Client: This site on D-ribose pyranase, from an Actinomycetes bacterium, mixes exposed tryptophan and proline rings with polar helix side chains and open loop backbone. How does a binder cover the greasy parts while satisfying the polar groups beside them?

The target sequence, possibly one domain of the protein, is: MGPIVLHGINPLLHGDVLRLLDGAGHGNGIIVADGNFPARALGLPVVVMSTTDVAAAIRATASVTPPDGHAEYAYRWMSPDPGAPAFDDTRQNEALAELRAWAGTMPGAPVARSAFYDVARSCALVIQTIDHSPYCDFILVKGVVVPASAQPVCGGD

The starting design, a 91-residue minibinder, is: DEFDMLLGFLARLAASDDPDNREIARIFERLFAAGDGGLSPRQAAELRARLERADSEQGLFYFDLALRSPRERRRHRRRARRLFRRARRRR

Here is the predicted structure of the unmutated complex.
């Protein structure tokens, strides 16, 4: 099977990823995780995106998944626990720029590492990358896809 | 605690030689130096606009948190100042 499954679809979105994204309920979180994330410990479906660039994984996921405007936070990112040593957050910030572009005016917020796994357990799936940059673990909250032809006449959301 | 995450973010800025992170650090130094009276709305808007130009999502989140949390900002002012002094010595 080639890297491009469907015309107009990001090549990172192979069939297993698309199946799980489609099956995720509105309001569910989608985890995009670095290569060090212990995805199997959560008991969630896990798919691998073979990219060393977590920001690219977020762009791919975002291309087919709208943000949830009803969630308190449309996205979350993992932050070190207090007292953890400093780390190079360049890749984390590149990923956050993609999330900000995706969410528009919808807010995001950090989650401490120790609390991240409890928040993550309510998500629909983990997309695990092979980017081994530190603290590159994110949650995107899936919203409703509304085709332009089906939009409410009264100007709903 | 969100403010503990903020202090961790400041520590990361203090450890960085990146010019963009130095700009972000200067913005936070001014915020924490503002004392009990705080920043005027105009001063806060000017600093926030600088953060927007630096395109720092973490900077914007933590700036807004610090701005709306004057007690926590006062409580941690000395620790924040130590981080900024350390950053200046490295530079």
């Amino acid at each position: 099977m080639g890297p491009i499954v469907l015309h107009g679809i990001n090549p990172l979105l192979h069939g297993d990823v698309l199946r799980l994204l489609d099956g995720a309920g509105h309001g569910n979180g989608i985890i995009v995780a670095d290569g060090n994330f212990p995805a199997r410990a959560l008991g969630l479906p896990v798919v691998v995106m073979s990219t060393t660039d977590v920001a690219a994984a977020i762009r791919a996921t975002a291309s087919v998944t709208p943000p949830d405007g009803h969630a308190e936070y449309a996205y979350r990112w993992m932050s070190p626990d207090p007292g953890a040593p400093a780390f190079d957050d360049t890749r984390q910030n590149e990923a956050l720029a993609e999330l900000r572009a995706w969410a528009g005016t919808m807010p995001g917020a950090p989650v401490a590492r120790s609390a991240f796994y409890d928040v993550a357990r309510s998500c629909a799936l983990v997309i695990q990358t092979i980017d081994h940059s530190p603290y590159c673990d994110f949650i995107l909250v899936k919203g409703v896809v509304v085709p332009a032809s089906a939009q409410p006449v009264c100007g709903g959301d | 605690d969100e403010f503990d995450m903020l202090l961790g973010f400041l520590a990361r800025l203090a450890a960085s030689d990146d010019p963009d992170n130095r700009e972000i650090a200067r913005i936070f130094e001014r915020l924490f130096a503002a004392g009990d009276g705080g920043l005027s709305p105009r001063q806060a808007a000017e600093l926030r606009a600088r953060l927007e130009r630096a395109d720092s999502e973490q900077g914007l989140f933590y700036f807004d948190l610090a701005l709306r949390s004057p007690r926590e900002r006062r409580r941690h002012r000395r620790r924040a100042r130590r981080l900024f002094r350390r950053a200046r010595r490295r530079r």

Consultant: We can examine that through candidates, each made from the running best and compared with it. All structures and binding outcomes here are computational estimates, and none has been measured.

At the start, the binder's first helix sets Asp4 against target Pro82, and Met5 against Ser79, Pro110 and Ala112. Its Arg12 forms a salt bridge with target Asp89. The fourth helix brings Glu57, Gln58, Phe61 and Tyr62 to the surface spanning target Trp77, Pro110 and the helix from Gln92 to Arg100.

Client: What happens with E52P in the binder's third helix and Q58M in its fourth?

Consultant: Predicted affinity decreases sharply. Binder Glu52 has no consistent target contact, but Gln58 lies against target Trp77 and Leu96 and hydrogen-bonds to Gln92 and Asn93. The candidate cannot be placed reliably on the target. Methionine lacks the amide for those bonds, and proline can disrupt a helix, so either could be responsible.

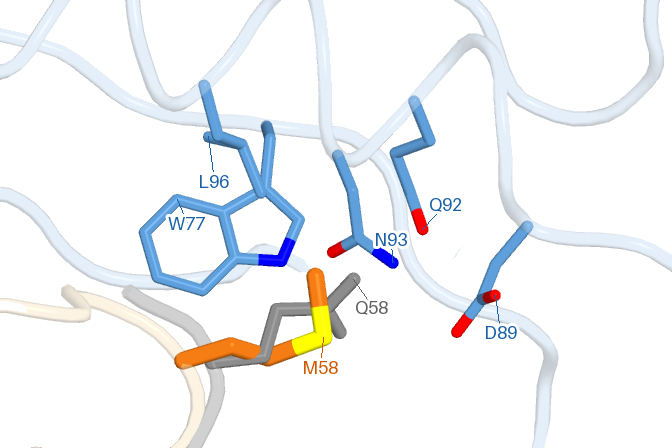
Q58M is shown with target Trp77, Asp89, Gln92, Asn93 and Leu96, with the old side chain gray, the new one orange and target residues blue. Throughout, dashed lines are the polar contacts of just the one model drawn; a bond that most other predictions lack is treated as absent in the text.

Client: And M5E, in the first helix?

Consultant: It is far less likely to bind, by the model. Binder Met5 covers target Ser79, Pro110 and Ala112, and with glutamate there the pose becomes uncertain. The likely problem is burying a charge on a mostly nonpolar patch with no opposite charge to meet it.

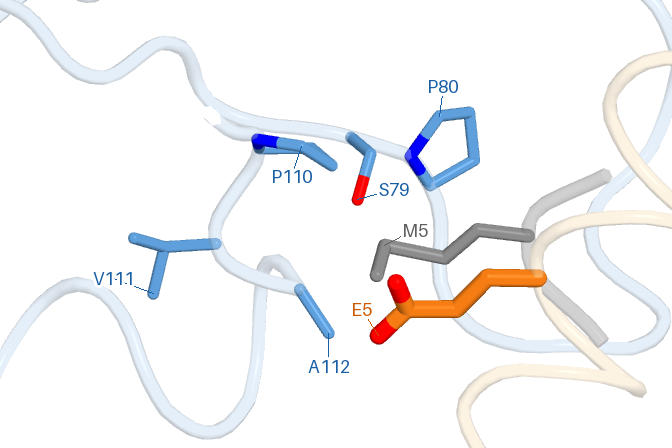
M5E is shown beside target Ser79, Pro80, Pro110, Val111 and Ala112.

Client: How does L60Y, in the fourth helix, fare?

Consultant: The predicted effect is negative. Binder Leu60 only grazes target Arg100, whereas tyrosine rests against it. Binder Glu57 also gains close contact with Arg100 but loses it with Trp77. The larger ring may unsettle its neighbour for little return.

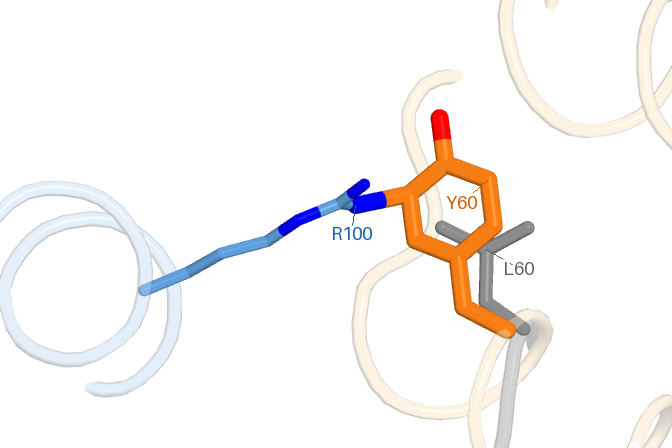
L60Y is shown with target Arg100.

Client: What about M5Q with A54L, in the third helix?

Consultant: Predicted affinity is essentially unchanged, so the starting design remains the running best. Binder Gln5 only brushes the patch that methionine covers, and position 54 has no consistent target contact with either residue. Binder Asp55 gains a salt bridge to target Arg100, while Tyr62 loses contact with Pro110. Gains and losses may cancel, and position 5 seems to tolerate a neutral amide better than a charge.

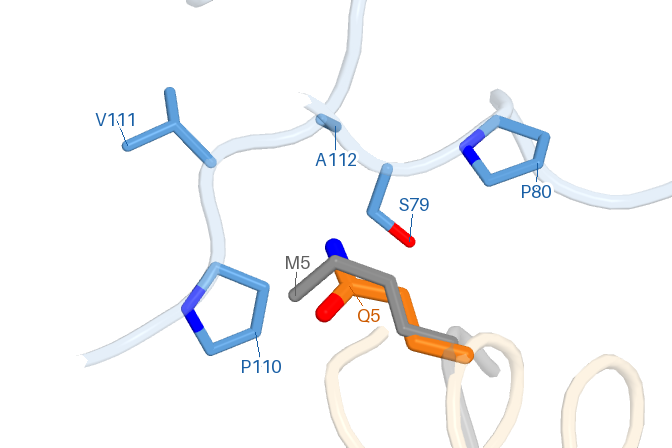
M5Q is shown with target Ser79, Pro80, Pro110, Val111 and Ala112.

Client: What does E57W do in the fourth helix?

Consultant: It has a strongly negative predicted effect. Binder Glu57 hydrogen-bonds to target Tyr75, lies against Trp77 and forms a salt bridge with Arg100. With tryptophan, no dependable arrangement of the complex emerges. Losing the negative charge, adding a bulky ring, or both could explain this.

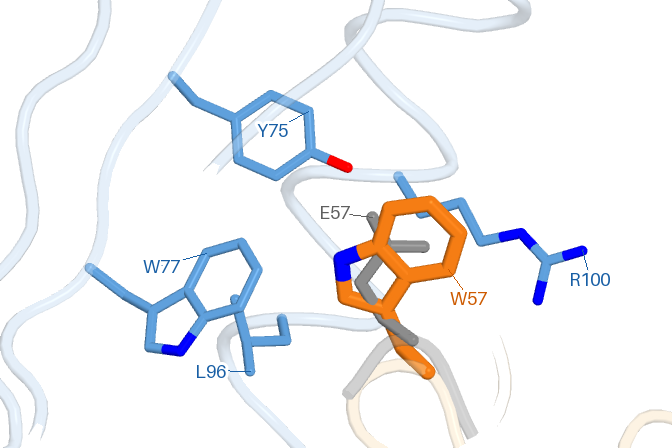
E57W is shown among target Tyr75, Trp77, Leu96 and Arg100.

Client: Suppose we combine R12L, in the first helix, with E57Y.

Consultant: By the model, that candidate is much less likely to bind. Binder Arg12 lies along target Ala86 and Phe87 and pairs with Asp89, while Glu57 pairs with Arg100. Neither leucine nor tyrosine can keep those salt bridges. The candidate's placement is uncertain, and the cost cannot be divided between the replacements.

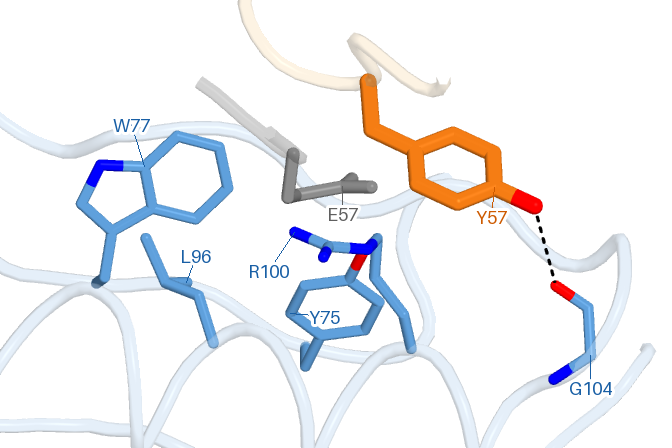
E57Y is shown with target Tyr75, Trp77, Leu96, Arg100 and Gly104.

Client: And F61L with Y62L, both in the fourth helix?

Consultant: Predicted affinity decreases steeply. Binder Phe61 covers target Trp77, Ala109 and Pro110, and Tyr62 also meets Pro110. With leucines, the binder finds no reliable position. Flat aromatic faces suit tryptophan and proline rings, so being hydrophobic may not be enough here, although we cannot tell which ring matters more.

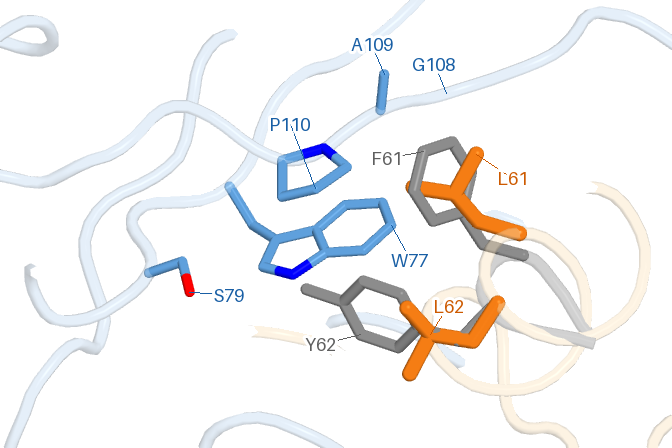
F61L and Y62L are laid onto the earlier design's pose beside target Trp77, Ser79, Gly108, Ala109 and Pro110.

Client: What comes of M5F together with E57R?

Consultant: The predicted effect is large and negative, and the pose is unresolved. Phenylalanine puts a rigid ring where binder Met5 fits against target Ser79, Pro110 and Ala112. Arginine puts a positive charge where Glu57 pairs with target Arg100. Repulsion is plausible, but so is crowding at position 5.

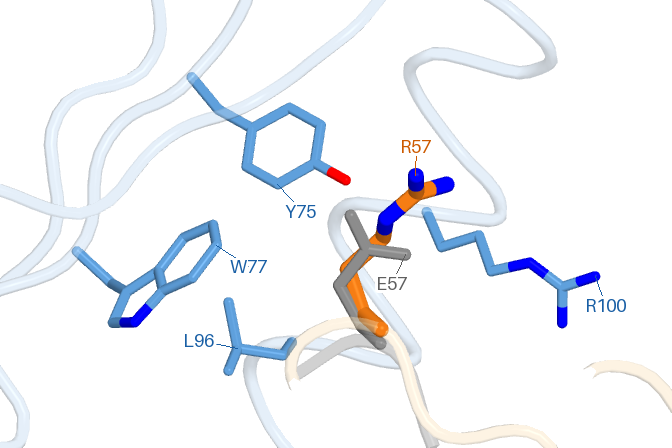
E57R is shown with target Tyr75, Trp77, Leu96 and Arg100.

Client: How about S56N, in the loop before the fourth helix?

Consultant: This candidate is more likely to bind, by the model, and becomes the running best. Binder Ser56 has no consistent target contact, and asparagine just reaches target Asn93. So faint a contact does not explain the gain, though asparagine might help shape the loop.

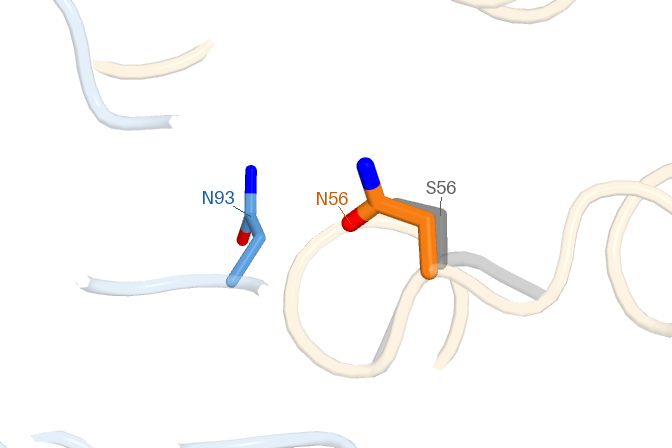
S56N is shown near target Asn93.

Client: Keeping Asn56, what does E2L do at the start of the first helix?

Consultant: Predicted affinity increases, making this the running best. Binder Glu2 makes no lasting target contact, whereas leucine settles against target Pro110, plausibly extending the nonpolar cover over that ring.

Other contacts shift too. Binder Arg12 gains target Pro80 and Pro85 but loses its salt bridge to Asp89. Binder Glu57 exchanges its hydrogen bond to Tyr75 for a backbone hydrogen bond with Asn93, and Asp4 leaves Pro82. The benefit may include this rearrangement.

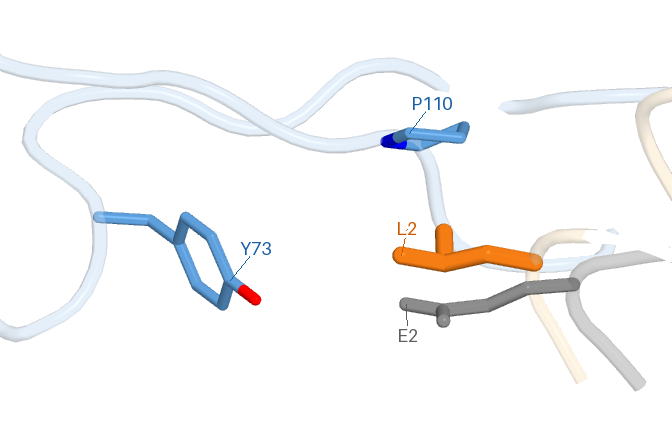
E2L is shown with target Tyr73 and Pro110.

Client: What about M5L with the loop replacement D55G?

Consultant: The predicted effect is positive, and both are carried forward. In the design they modify, binder Met5 contacts target Pro110 and Ala112. Leucine keeps those and adds Ser79 and Pro82. Position 55 skims target Asn93 before and after, while binder Gln58 loses a hydrogen bond to Asn93. Leucine may fit the patch more snugly, or glycine may ease the loop's turn; neither can be credited separately.

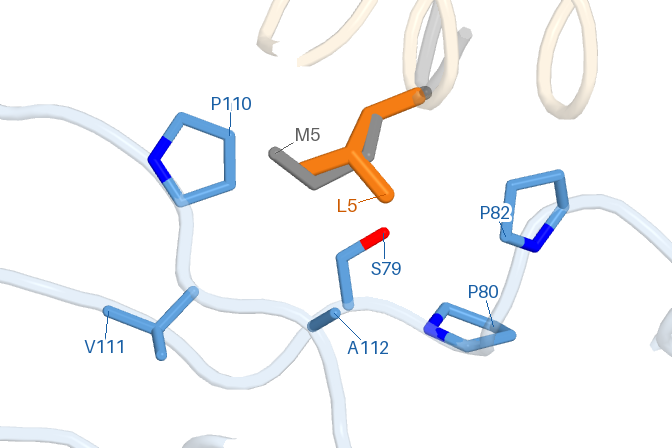
M5L is shown with target Ser79, Pro80, Pro82, Pro110, Val111 and Ala112.

Client: And N56A with E57A?

Consultant: The model makes that candidate far less likely to bind. Binder Asn56 only brushes target Asn93, but Glu57 now lies along Asn93, Leu96 and Ala97 while pairing with Arg100. The alanines leave no trustworthy pose. Losing the glutamate's reach and charge is a reasonable suspect, although the earlier gain from Asn56 may be lost too.

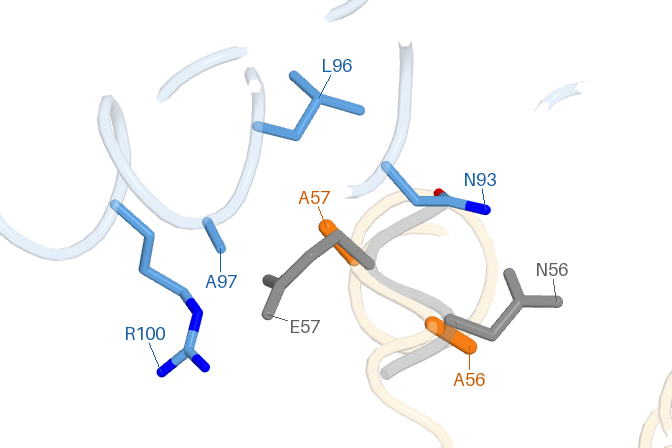
N56A and E57A are laid onto the earlier design's pose beside target Asn93, Leu96, Ala97 and Arg100.

Client: What happens when E57D accompanies L60Y?

Consultant: Predicted affinity decreases greatly. Binder Asp57 keeps the salt bridge to target Arg100 and the contacts with Leu96 and Ala97, and adds a hydrogen bond to the Ala97 backbone. However, it loses glutamate's contacts with Asn93. Binder Tyr60 again leans on Arg100, and Gln58 gains Trp77 contact and a hydrogen bond to Asn93 while losing one to Asp89.

Keeping the salt bridge is therefore not enough in this candidate. Aspartate may be too short, but L60Y is already unfavorable alone.

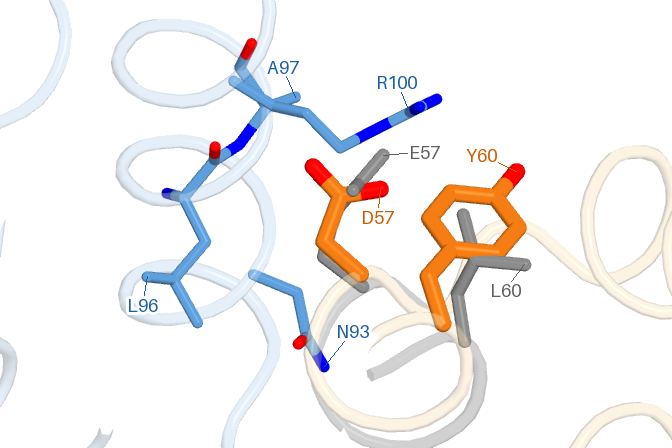
E57D and L60Y are shown with target Asn93, Leu96, Ala97 and Arg100.

Client: How do L5F and G8W fare in the first helix?

Consultant: Their predicted effect is strongly negative. Compared with binder Leu5, phenylalanine gains target Val111 but loses Pro82. Binder Gly8 scarcely reaches Pro82, while tryptophan lies against both Pro80 and Pro82. Binder Arg12 loses target Pro85 and Tyr62 loses Pro110, though Gln58 gains a hydrogen bond to Asn93. The added bulk may disturb how the helices sit, outweighing the new contacts.

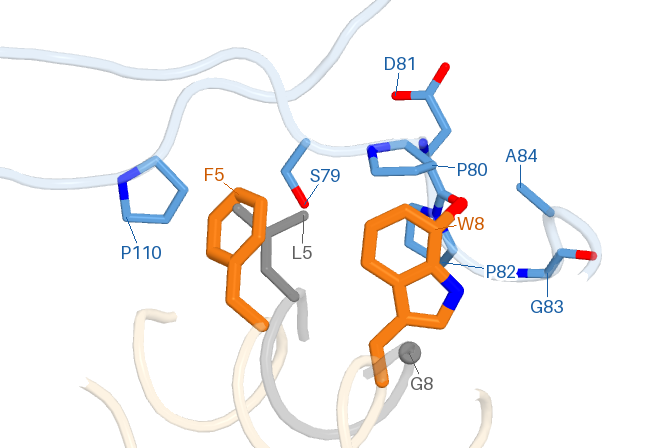
L5F and G8W are shown with target Ser79, Pro80, Asp81, Pro82, Gly83, Ala84 and Pro110.

Client: What about A11R, in the first helix, with Q58N?

Consultant: The pair is more likely to bind, by the model, and becomes the running best. Binder Ala11 has no consistent target contact, whereas arginine lies over target Gly83 and hydrogen-bonds to the backbone of Pro82, Gly83 and Ala84. Its long, donor-rich side chain suits exposed loop carbonyls.

Binder Asn58 gives up glutamine's Leu96 contact and hydrogen bond to Asp89. It keeps the Gln92 bond and the backbone bond with Asn93, and adds hydrogen bonds to Trp77 and Asn93. Binder Arg12 also gains a hydrogen bond to the target Asp81 backbone, and Glu52 a salt bridge to Arg100. This richer polar network probably helps, though neither replacement is isolated.

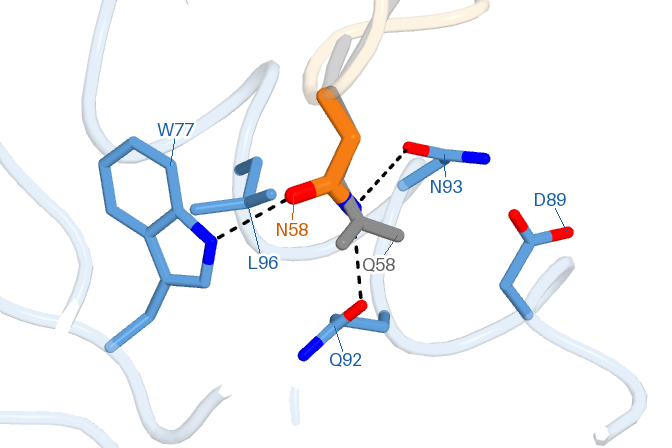
Q58N is shown with target Trp77, Asp89, Gln92, Asn93 and Leu96.

Client: Which design comes out best overall?

Consultant: That one, carrying E2L, M5L, A11R, D55G, S56N and Q58N. Its predicted affinity is far higher than the starting design's, and its interface is modelled with confidence.

Its sequence is: DLFDLLLGFLRRLAASDDPDNREIARIFERLFAAGDGGLSPRQAAELRARLERAGNENGLFYFDLALRSPRERRRHRRRARRLFRRARRRR

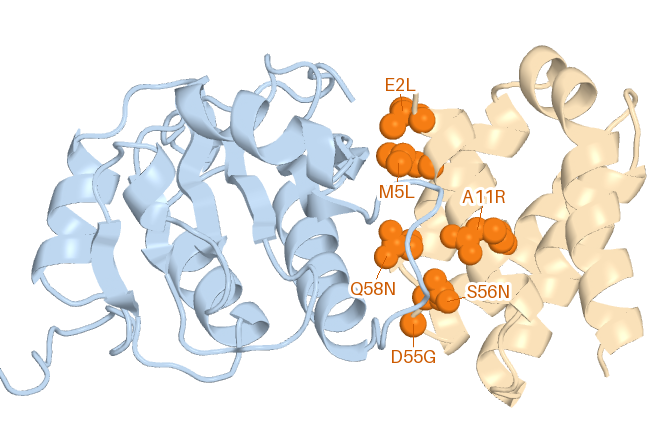
The whole final complex is shown with the target pale blue, the binder pale orange and side chains that differ from the start as orange spheres.

Client: So what does this target want from a binder?

Consultant: The predictions favor nonpolar cover around target Pro110: leucines at binder positions 2 and 5, with aromatic Phe61 and Tyr62, the former also covering Trp77. For the target loop from Pro80 to Ala86, they favor arginines at 11 and 12, which can bond to its backbone. Along the target helix, they favor Glu57 pairing with Arg100, supported by Glu52, and an amide at 58 meeting Gln92 and Asn93. Gly55 and Asn56 belong to the best design, although their roles are unclear.

They disfavor a negative charge at 5, tyrosine at 60, large rings at 5 and 8 together, and leucines replacing both 61 and 62. Every candidate that replaces Glu57 is predicted to bind much more weakly, though only tryptophan is tried there alone.